User: What is the target?

Model: It is GrpE, a nucleotide exchange factor for the chaperone DnaK, here from the Patescibacteria group. The sequence may cover just one domain.

User: Where does my 64-residue minibinder sit on it?

Target: MSDEEKNERQSVYENEPEENEPEQTDFELDETGGANQIRDKIKKLKEKLIKCGGEKQEYLTGWQRAQADFINYRKRQEEQMGEWLKMAEVGLVTELLLVLDTLDAVKNNLHSMLNVQVEEVDSIRKQLMDILSKRGLEEIKAVGEKFSPEFHEAIEQVEAGEEEGVITEEAQKGYLLNGRVIRTSKVKVAK

Starting binder: NGKKIRLIKKKFKKARKAIKILEEILEMLENSDITKEDAKEMIKMIREVVDLLIEIIEKFEKLK

Folding the sequences together gives this model.
């Protein structure tokens, strides 16, 4: 009998997402000297973050219900779903490289603040990297290493007094995922 | 499995929104007219964004 059990239609999720937001962005407000304007932006960002957290809870509930309905088809779809989930995980990790880059940029822009703020950003980055390393993410070694086109992309050659071909500066960190280069390091190399 | 795909797309969209919040925080820090107290608040928000992203990663792991 070729009936596809349940037709997989009852995975109806209880809430419509609020993802269709207007294109209004509060960051269009460009202000100098106004401390209250910055605090208004912080407040609005907090509201967006709380809303984003709430949407996370809705996903979990809908997923649990869908999984229960899906049990009868799991055996036939397991191989296909497993491979798709692995590819989707790679995509998620790749998006999270942007987070690591942003944390590095935030650290670089704390030049007028106490070292405590820099250590806090380092702690946040370490926490995220610890989680991602359990999923196979590794940083590519760059500064002090010899340039290798497999791992690095040279964006500039500089006179640095180092041996020719040695990486002197890393402009953007590169990463391996499960032993494969998913992004090369962008580096400056001694000439 | 269209329903799993939609759930995962929503997780990606949620992660992208969180990343955008982080980028807006970076932009405010780059303006250099912030107080030390505002900077501390922004770093606290960065921690909350990263905690949210970690939860998304961990829930994704449970899908496997």
């Amino acid at each position: 009998m070729s009936d596809e059990e349940k037709n997989e239609r009852q995975s109806v999720y209880e809430n419509e997402p609020e993802e269709n937001e207007p294109e209004q962005t509060d960051f269009e407000l460009d202000e100098t000297g106004g401390a209250n304007q910055i605090r208004d932006k912080i407040k609005k960002l907090k509201e967006k973050l709380i809303k984003c957290g709430g949407e996370k809870q809705e996903y979990l509930t809908g997923w649990q219900r869908a999984q229960a309905d899906f049990i009868n088809y799991r055996k036939r779809q397991e191989e296909q779903m497993g491979e798709w989930l692995k590819m989707a995980e790679v995509g998620l990790v790749t998006e999270l490289l942007l987070v690591l880059d942003t944390l590095d940029a935030v650290k670089n822009n704390l030049h007028s603040m106490l070292n405590v703020q820099v250590e806090e950003v380092d702690s946040i980055r370490k926490q995220l990297m610890d989680i991602l390393s359990k999923r196979g993410l590794e940083e590519i070694k760059a500064v002090g290493e010899k340039f290798s086109p497999e791992f690095h992309e040279a964006i500039e050659q500089v006179e640095a007094g180092e041996e020719e071909g040695v990486i002197t500066e890393e402009a953007q960190k590169g990463y391996l995922l499960n032993g494969r280069v998913i992004r090369t390091s962008k580096v400056k190399v001694a000439k | 499995n269209g329903k799993k795909i939609r759930l995962i797309k929503k997780k990606f969209k949620k992660a992208r929104k969180a990343i955008k919040i982080l980028e807006e925080i970076l932009e405010m820090l780059e303006n250099s007219d912030i107080t030390k107290e505002d900077a501390k608040e922004m770093i606290k928000m960065i921690r909350e964004v990263v905690d949210l992203l970690i939860e998304i990663i961990e829930k994704f792991e449970k899908l496997k």

Model: Its two helices lie along a largely helical, hydrophobic surface running from the target's Met81 to Arg135, with charged residues at the edges. Every structure and binding effect here is a model's prediction, plausible but unmeasured.

User: Starting with substitutions Lys11 to Glu and Phe60 to Ile in the binder, is binding stronger or weaker?

Model: Neither; it is predicted to be about equal. Position 11 stays out of contact. Ile60 gives up the ring's contacts with the target's Leu85, Ala88, Glu89 and Leu92, but the binder shifts, and its Lys9 and Phe12 reach the target's Trp84, perhaps compensating. The starting design remains the current lead.

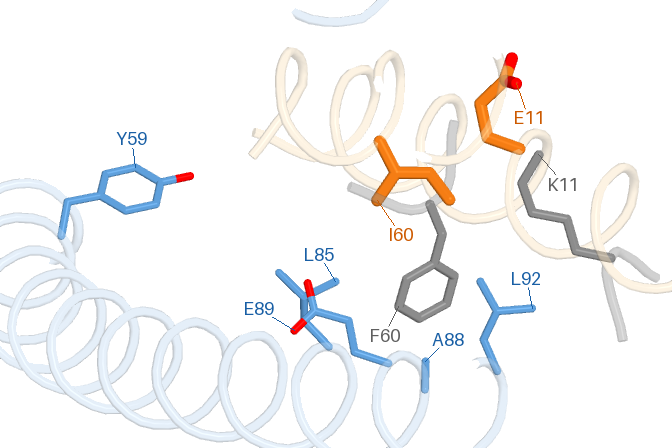
Phe60 to Ile and Lys11 to Glu, with old side chains gray, new ones orange and target residues, including Leu85 and Leu92, blue. In every panel, a dashed line is a polar contact in that particular model; the text goes by what most predictions agree on, which may be fewer bonds.

User: Can I order Ala18 to Met, Leu22 to Ile, Glu24 to Met and Arg47 to Met without losing binding?

Model: No, binding likely drops sharply, and no reliable complex emerges. Positions 18 and 24 had no steady contacts, while Leu22 lay against the target's Val99 and Thr102. Methionine cannot reproduce Arg47's salt bridge to target Glu120 or its hydrogen bond to Gln127, a plausible but unisolated cause.

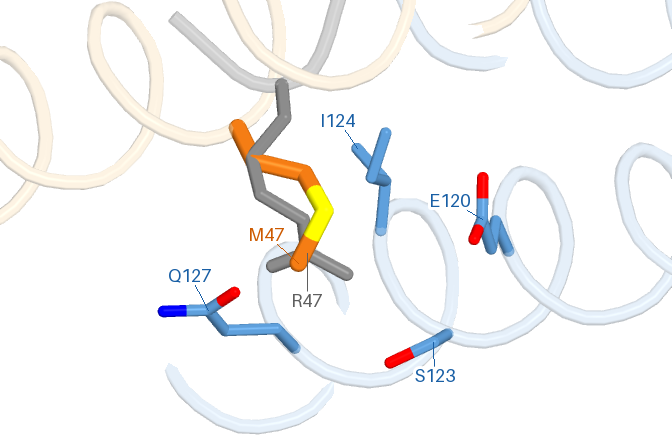
Arg47 to Met, with target Glu120, Ser123, Ile124 and Gln127.

User: What happens with Lys17 to Ser, Leu29 to Gln, Ile46 to Leu and Leu63 to Lys?

Model: Binding likely falls steeply, leaving the binder's placement uncertain. Leu29 and Ile46 both covered the target's Val106, while positions 17 and 63 had little or no contact. Polar glutamine may suit that hydrophobic patch poorly, though the substitutions cannot be separated.

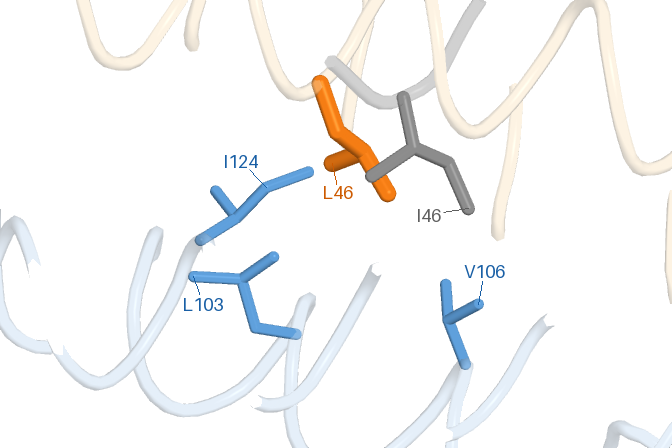
Ile46 to Leu, with target Leu103, Val106 and Ile124.

User: Are Ile8 to Leu, Leu26 to Ala, Asp33 to Lys and Phe60 to Tyr together favourable or unfavourable?

Model: Strongly unfavourable, by prediction. The binder shifts, and position 8 trades the target's Trp84 and Leu85 for Lys86. Ala26 loses the target's Thr102, Ala105 and Val106, Tyr60 keeps only Leu85, and loop position 33 stays out of contact. Thinner hydrophobic packing probably explains the drop.

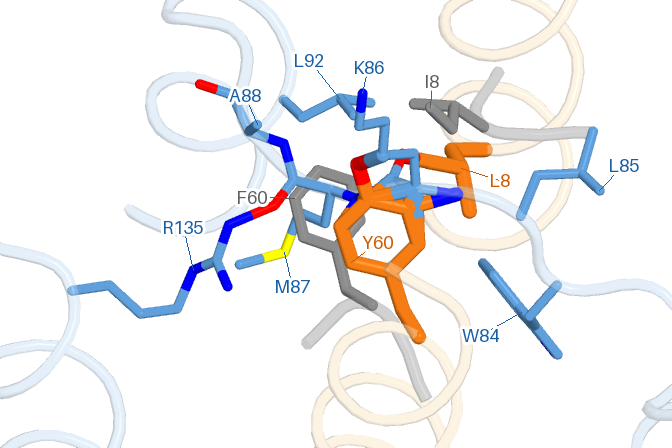
Phe60 to Tyr and Ile8 to Leu near target Trp84, Leu85, Lys86 and Leu92, with the old binder overlaid on the new pose.

User: Is the variant with Lys13 to Arg and Glu30 to Leu stronger or weaker?

Model: About equal, in the model. Arg13 finds no partner. Glu30 only grazed the target's Asn109, whereas Leu30 rests against Thr102, Ala105 and Val106. The binder shifts, however, and its Ile5 and Ile19 lose target Trp84 and Val99 respectively, so gains and losses may cancel.

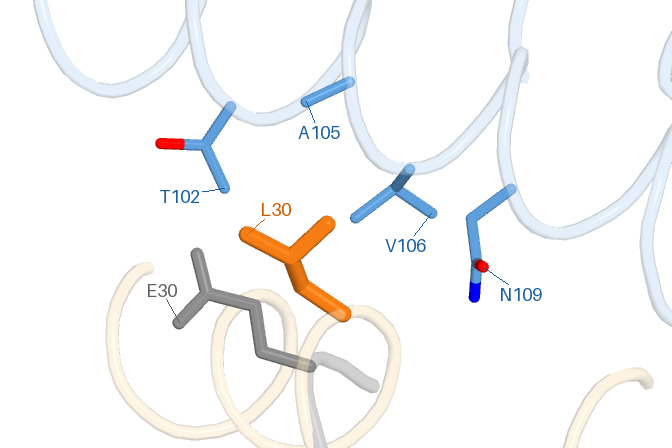
Glu30 to Leu near target Thr102, Ala105, Val106 and Asn109, with the old binder overlaid on the new pose.

User: Can I order Glu48 to Asp and Glu58 to Asp without losing binding?

Model: Yes, binding is expected to hold steady. Asp48 newly touches the target's Leu49, outside the main site, and Asp58 turns a glancing contact with target Arg135 into a salt bridge. Such edge contacts apparently add little, and the current lead stays.

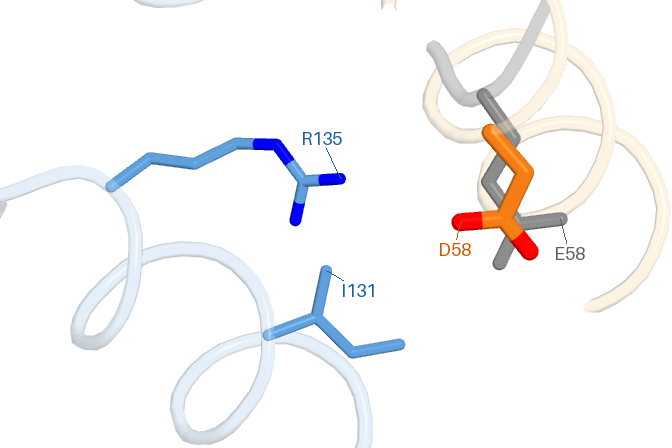
Glu58 to Asp, with target Ile131 and Arg135.

User: What happens with Asp38 to Glu and Glu55 to Lys?

Model: Binding likely goes down. Neither second-helix position holds the target before or after, so direct contacts offer no explanation. The binder shifts, but similar shifts accompanied neutral variants.

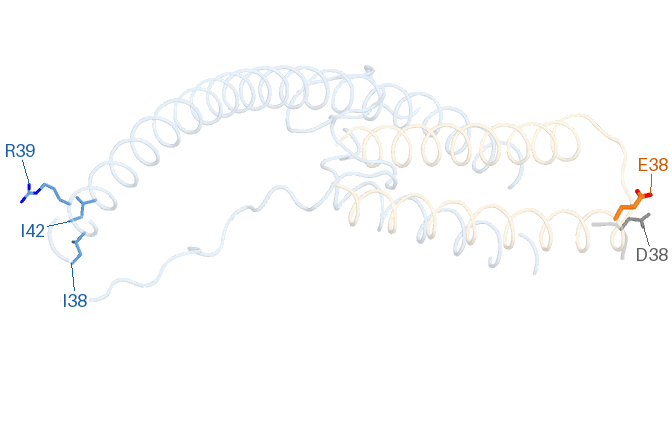
Asp38 to Glu, with target Ile38, Arg39 and Ile42.

User: Is Phe12 to Gln with Leu22 to Ala favourable or unfavourable?

Model: Favourable, according to the prediction, and this becomes the current lead. Both sit in the first helix. Gln12 surrenders phenylalanine's packing against the target's Ala88, Gly91 and Leu92, only brushing Trp84 and Ala88. Ala22 keeps target Val99 and gains a backbone hydrogen bond to Thr102. Less bulk may let the helix settle better: binder Lys9, Ile19 and Ile25 now reach target Trp84, Leu96 and Thr102, respectively. Neither substitution can be credited alone.

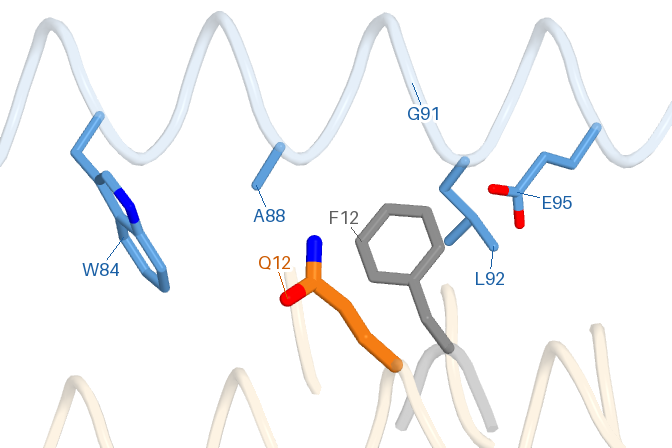
Phe12 to Gln, with target Trp84, Ala88, Gly91 and Leu92.

User: Is binding stronger or weaker with Ile25 to Ser, Lys40 to Ala, Arg47 to Ser and Ile57 to Phe?

Model: Far weaker, the model suggests, with no dependable binding arrangement. Lys40 only skimmed the target's Gln117, but Ile25 covered Thr102 and Arg47 paired with Glu120, roles that serine fills poorly. Phe57 might also crowd the space beside target Leu96, Ile131 and Arg135.

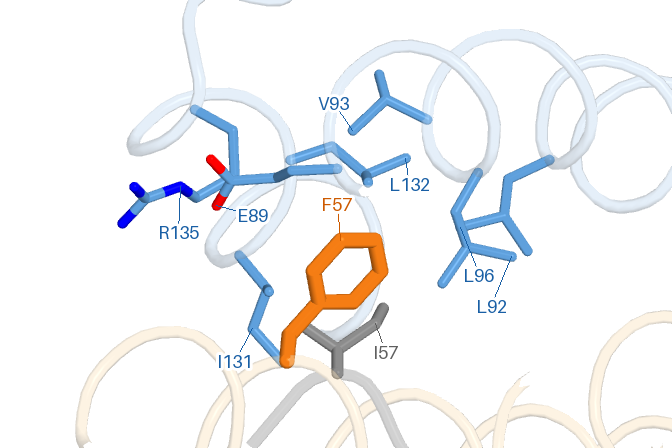
Ile57 to Phe, with target Leu96, Ile131 and Arg135.

User: Can I order Lys4 to Thr, Leu29 to His, Ile43 to Met and Ile56 to Val without losing binding?

Model: No, a large loss is predicted, and the binder finds no convincing placement. Positions 4 and 56 had little or no contact. Leu29 lay against the target's Ala105 and Val106, and Ile43 among Leu110, Gln117, Glu120 and Val121. A polar ring and a longer chain may fit those spots badly.

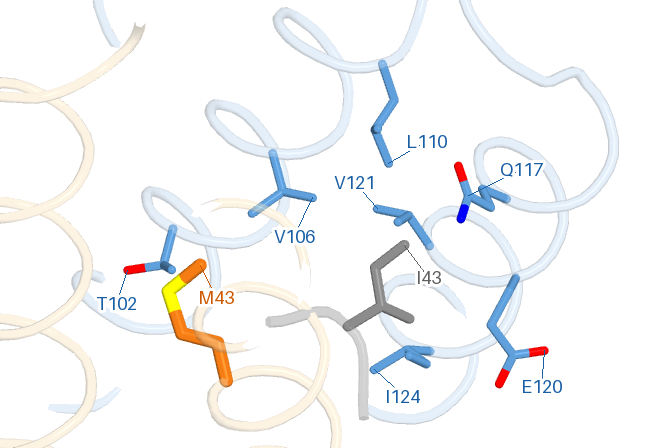
Ile43 to Met near target Leu110, Gln117, Glu120 and Val121, with the variant overlaid on the earlier pose.

User: What happens with Ala22 to Gln, Ile34 to Ser, Arg47 to Leu and Lys64 to Leu?

Model: Binding likely plunges, and the complex cannot be modelled reliably. The leucines remove the side chains that formed salt bridges with target Glu120 and Glu89. Gln22 may be too large for alanine's close approach to target Thr102, while loop residue Ile34 had only marginal contact.

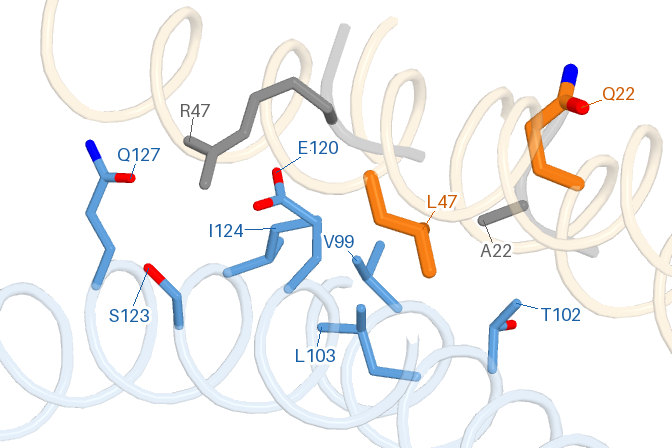
Ala22 to Gln and Arg47 to Leu near target Val99, Thr102, Glu120 and Gln127, with the variant overlaid on the earlier pose.

User: Are Asn1 to Ser, Ile43 to Val, Ile46 to Leu and Leu53 to Ile together favourable or unfavourable?

Model: Favourable in the model, making this the current lead. Ser1 loosens its contact with the target's Met81. In the second helix, Val43 keeps target Glu120 and Val121 but releases Leu110 and Gln117, Leu46 retains Thr102, Leu103 and Val106, and Ile53 keeps Leu96 but loses Val99. These contacts do not explain the gain, though the reshaped side chains may fit more comfortably. Leu46 is evidently tolerated here, despite appearing in an earlier poor variant.

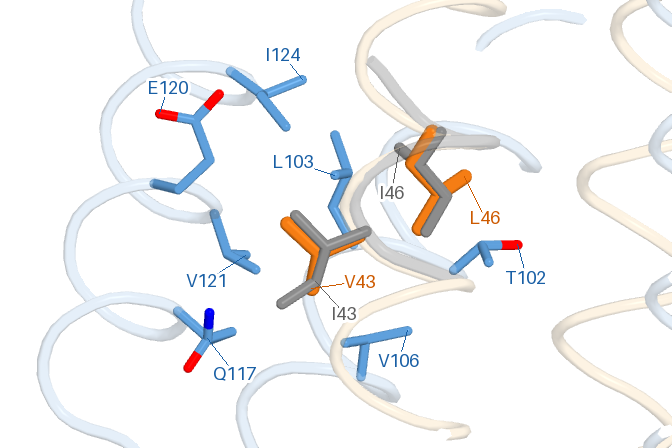
Ile43 to Val and Ile46 to Leu near target Leu103, Val106, Glu120 and Val121, with the old binder overlaid on the new pose.

User: Is the variant with Arg6 to His and Leu29 to Tyr stronger or weaker?

Model: Much weaker, by prediction. Position 6 stays out of contact. Tyr29 hydrogen bonds to the target backbone at Asn109 and Leu110, but abandons Ala105 and Val106. The binder shifts, and its Ala22 loses target Val99 and Thr102, suggesting that the ring pries the first helix away.

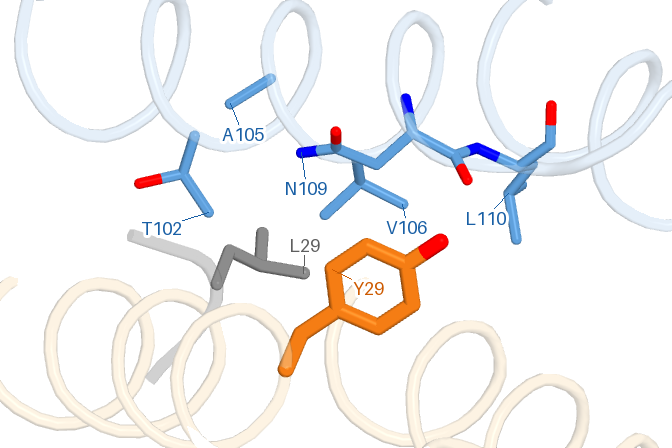
Leu29 to Tyr, with target Ala105, Val106, Asn109 and Leu110.

User: Can I order Val43 to Arg and Phe60 to Leu without losing binding?

Model: No, binding is expected to fall sharply, with no trustworthy pose. Val43 nestled against the target's Glu120 and Val121, where arginine may be too bulky despite the nearby negative charge. Phe60 touched target Leu92, but its earlier replacement by isoleucine was tolerated, so position 43 is the likelier culprit.

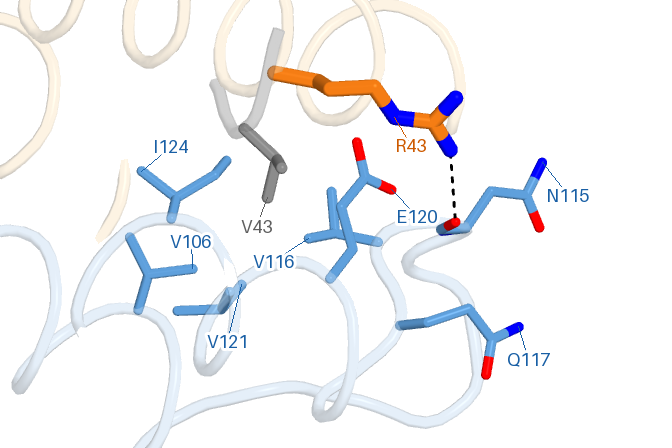
Val43 to Arg, with target Gln117, Glu120, Val121 and Ile124.

User: What happens with Lys10 to His and Ala15 to Met?

Model: Binding likely stays put, as does the current lead. His10 makes no steady contact, while Met15 reaches the target's Leu92, which alanine only grazed. Contacts also appear outside the main site, at target Arg39, Leu49 and Cys52, without evident benefit.

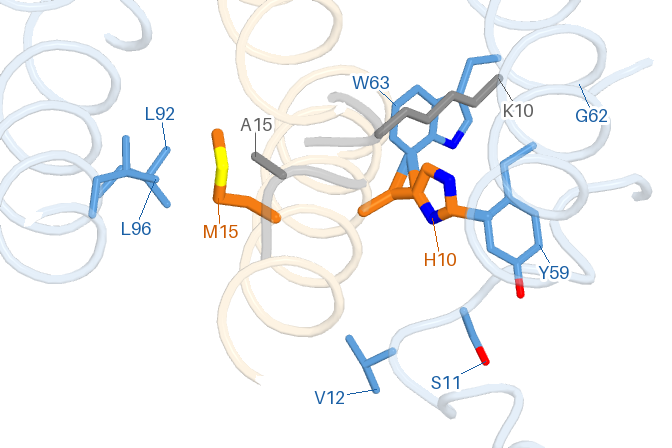
Lys10 to His and Ala15 to Met, with target residues including Leu92 and Leu96.

User: Is Met45 to Phe with Ile57 to Asn favourable or unfavourable?

Model: Unfavourable, as computed. Position 45 stays out of contact. Asn57 still touches the target's Ile131 and hydrogen bonds to Arg135, but the binder shifts and its Phe60 loses target Leu92. The polar bond probably fails to repay the lost hydrophobic packing.

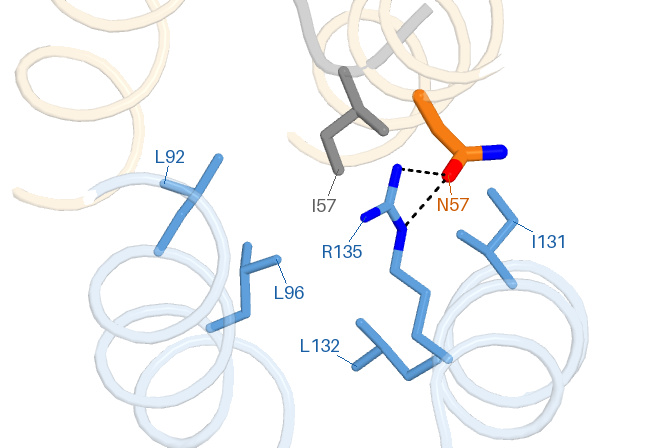
Ile57 to Asn, with target Leu92, Ile131 and Arg135.

User: Which design comes out best?

Model: The one carrying Asn1 to Ser, Phe12 to Gln, Leu22 to Ala, Ile43 to Val, Ile46 to Leu and Leu53 to Ile. It is predicted to bind better than the start, with a confidently modelled interface.

Final binder: SGKKIRLIKKKQKKARKAIKIAEEILEMLENSDITKEDAKEMVKMLREVVDLIIEIIEKFEKLK

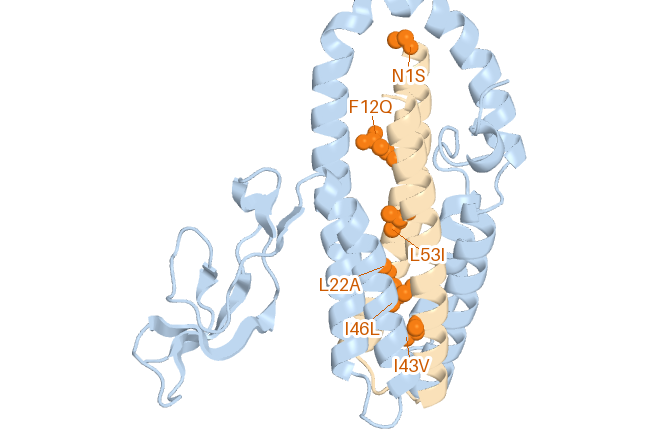
The final complex, with the target pale blue, the binder pale orange and side chains that differ from the start as orange spheres.

User: What does this target want from a binder?

Model: The predictions favour a closely fitted hydrophobic face with complementary charges at its edges. In the binder's first helix, Ile5 and Ile8 cover target Trp84, while Ile19, Ile25, Leu26 and Leu29 follow the target from Leu96 to Val106. Position 22 seems to prefer a small residue, with alanine accompanied by glutamine at 12.

In the binder's second helix, the predictions favour compact aliphatic side chains: Val43, Leu46, Val50, Ile53, Ile54 and Ile57. Binder Arg47 engages target Glu120, Ser123 and Gln127, while binder Arg16, Glu61 and Lys64 pair with target Glu95, Arg135 and Glu89, respectively.

The predictions argue against replacing Arg47, putting polar or aromatic residues at 29 or 57, and lengthening the side chain at 43, although each was tried only alongside other substitutions. Extra contacts alone do not reliably improve predicted binding, especially when they displace existing packing.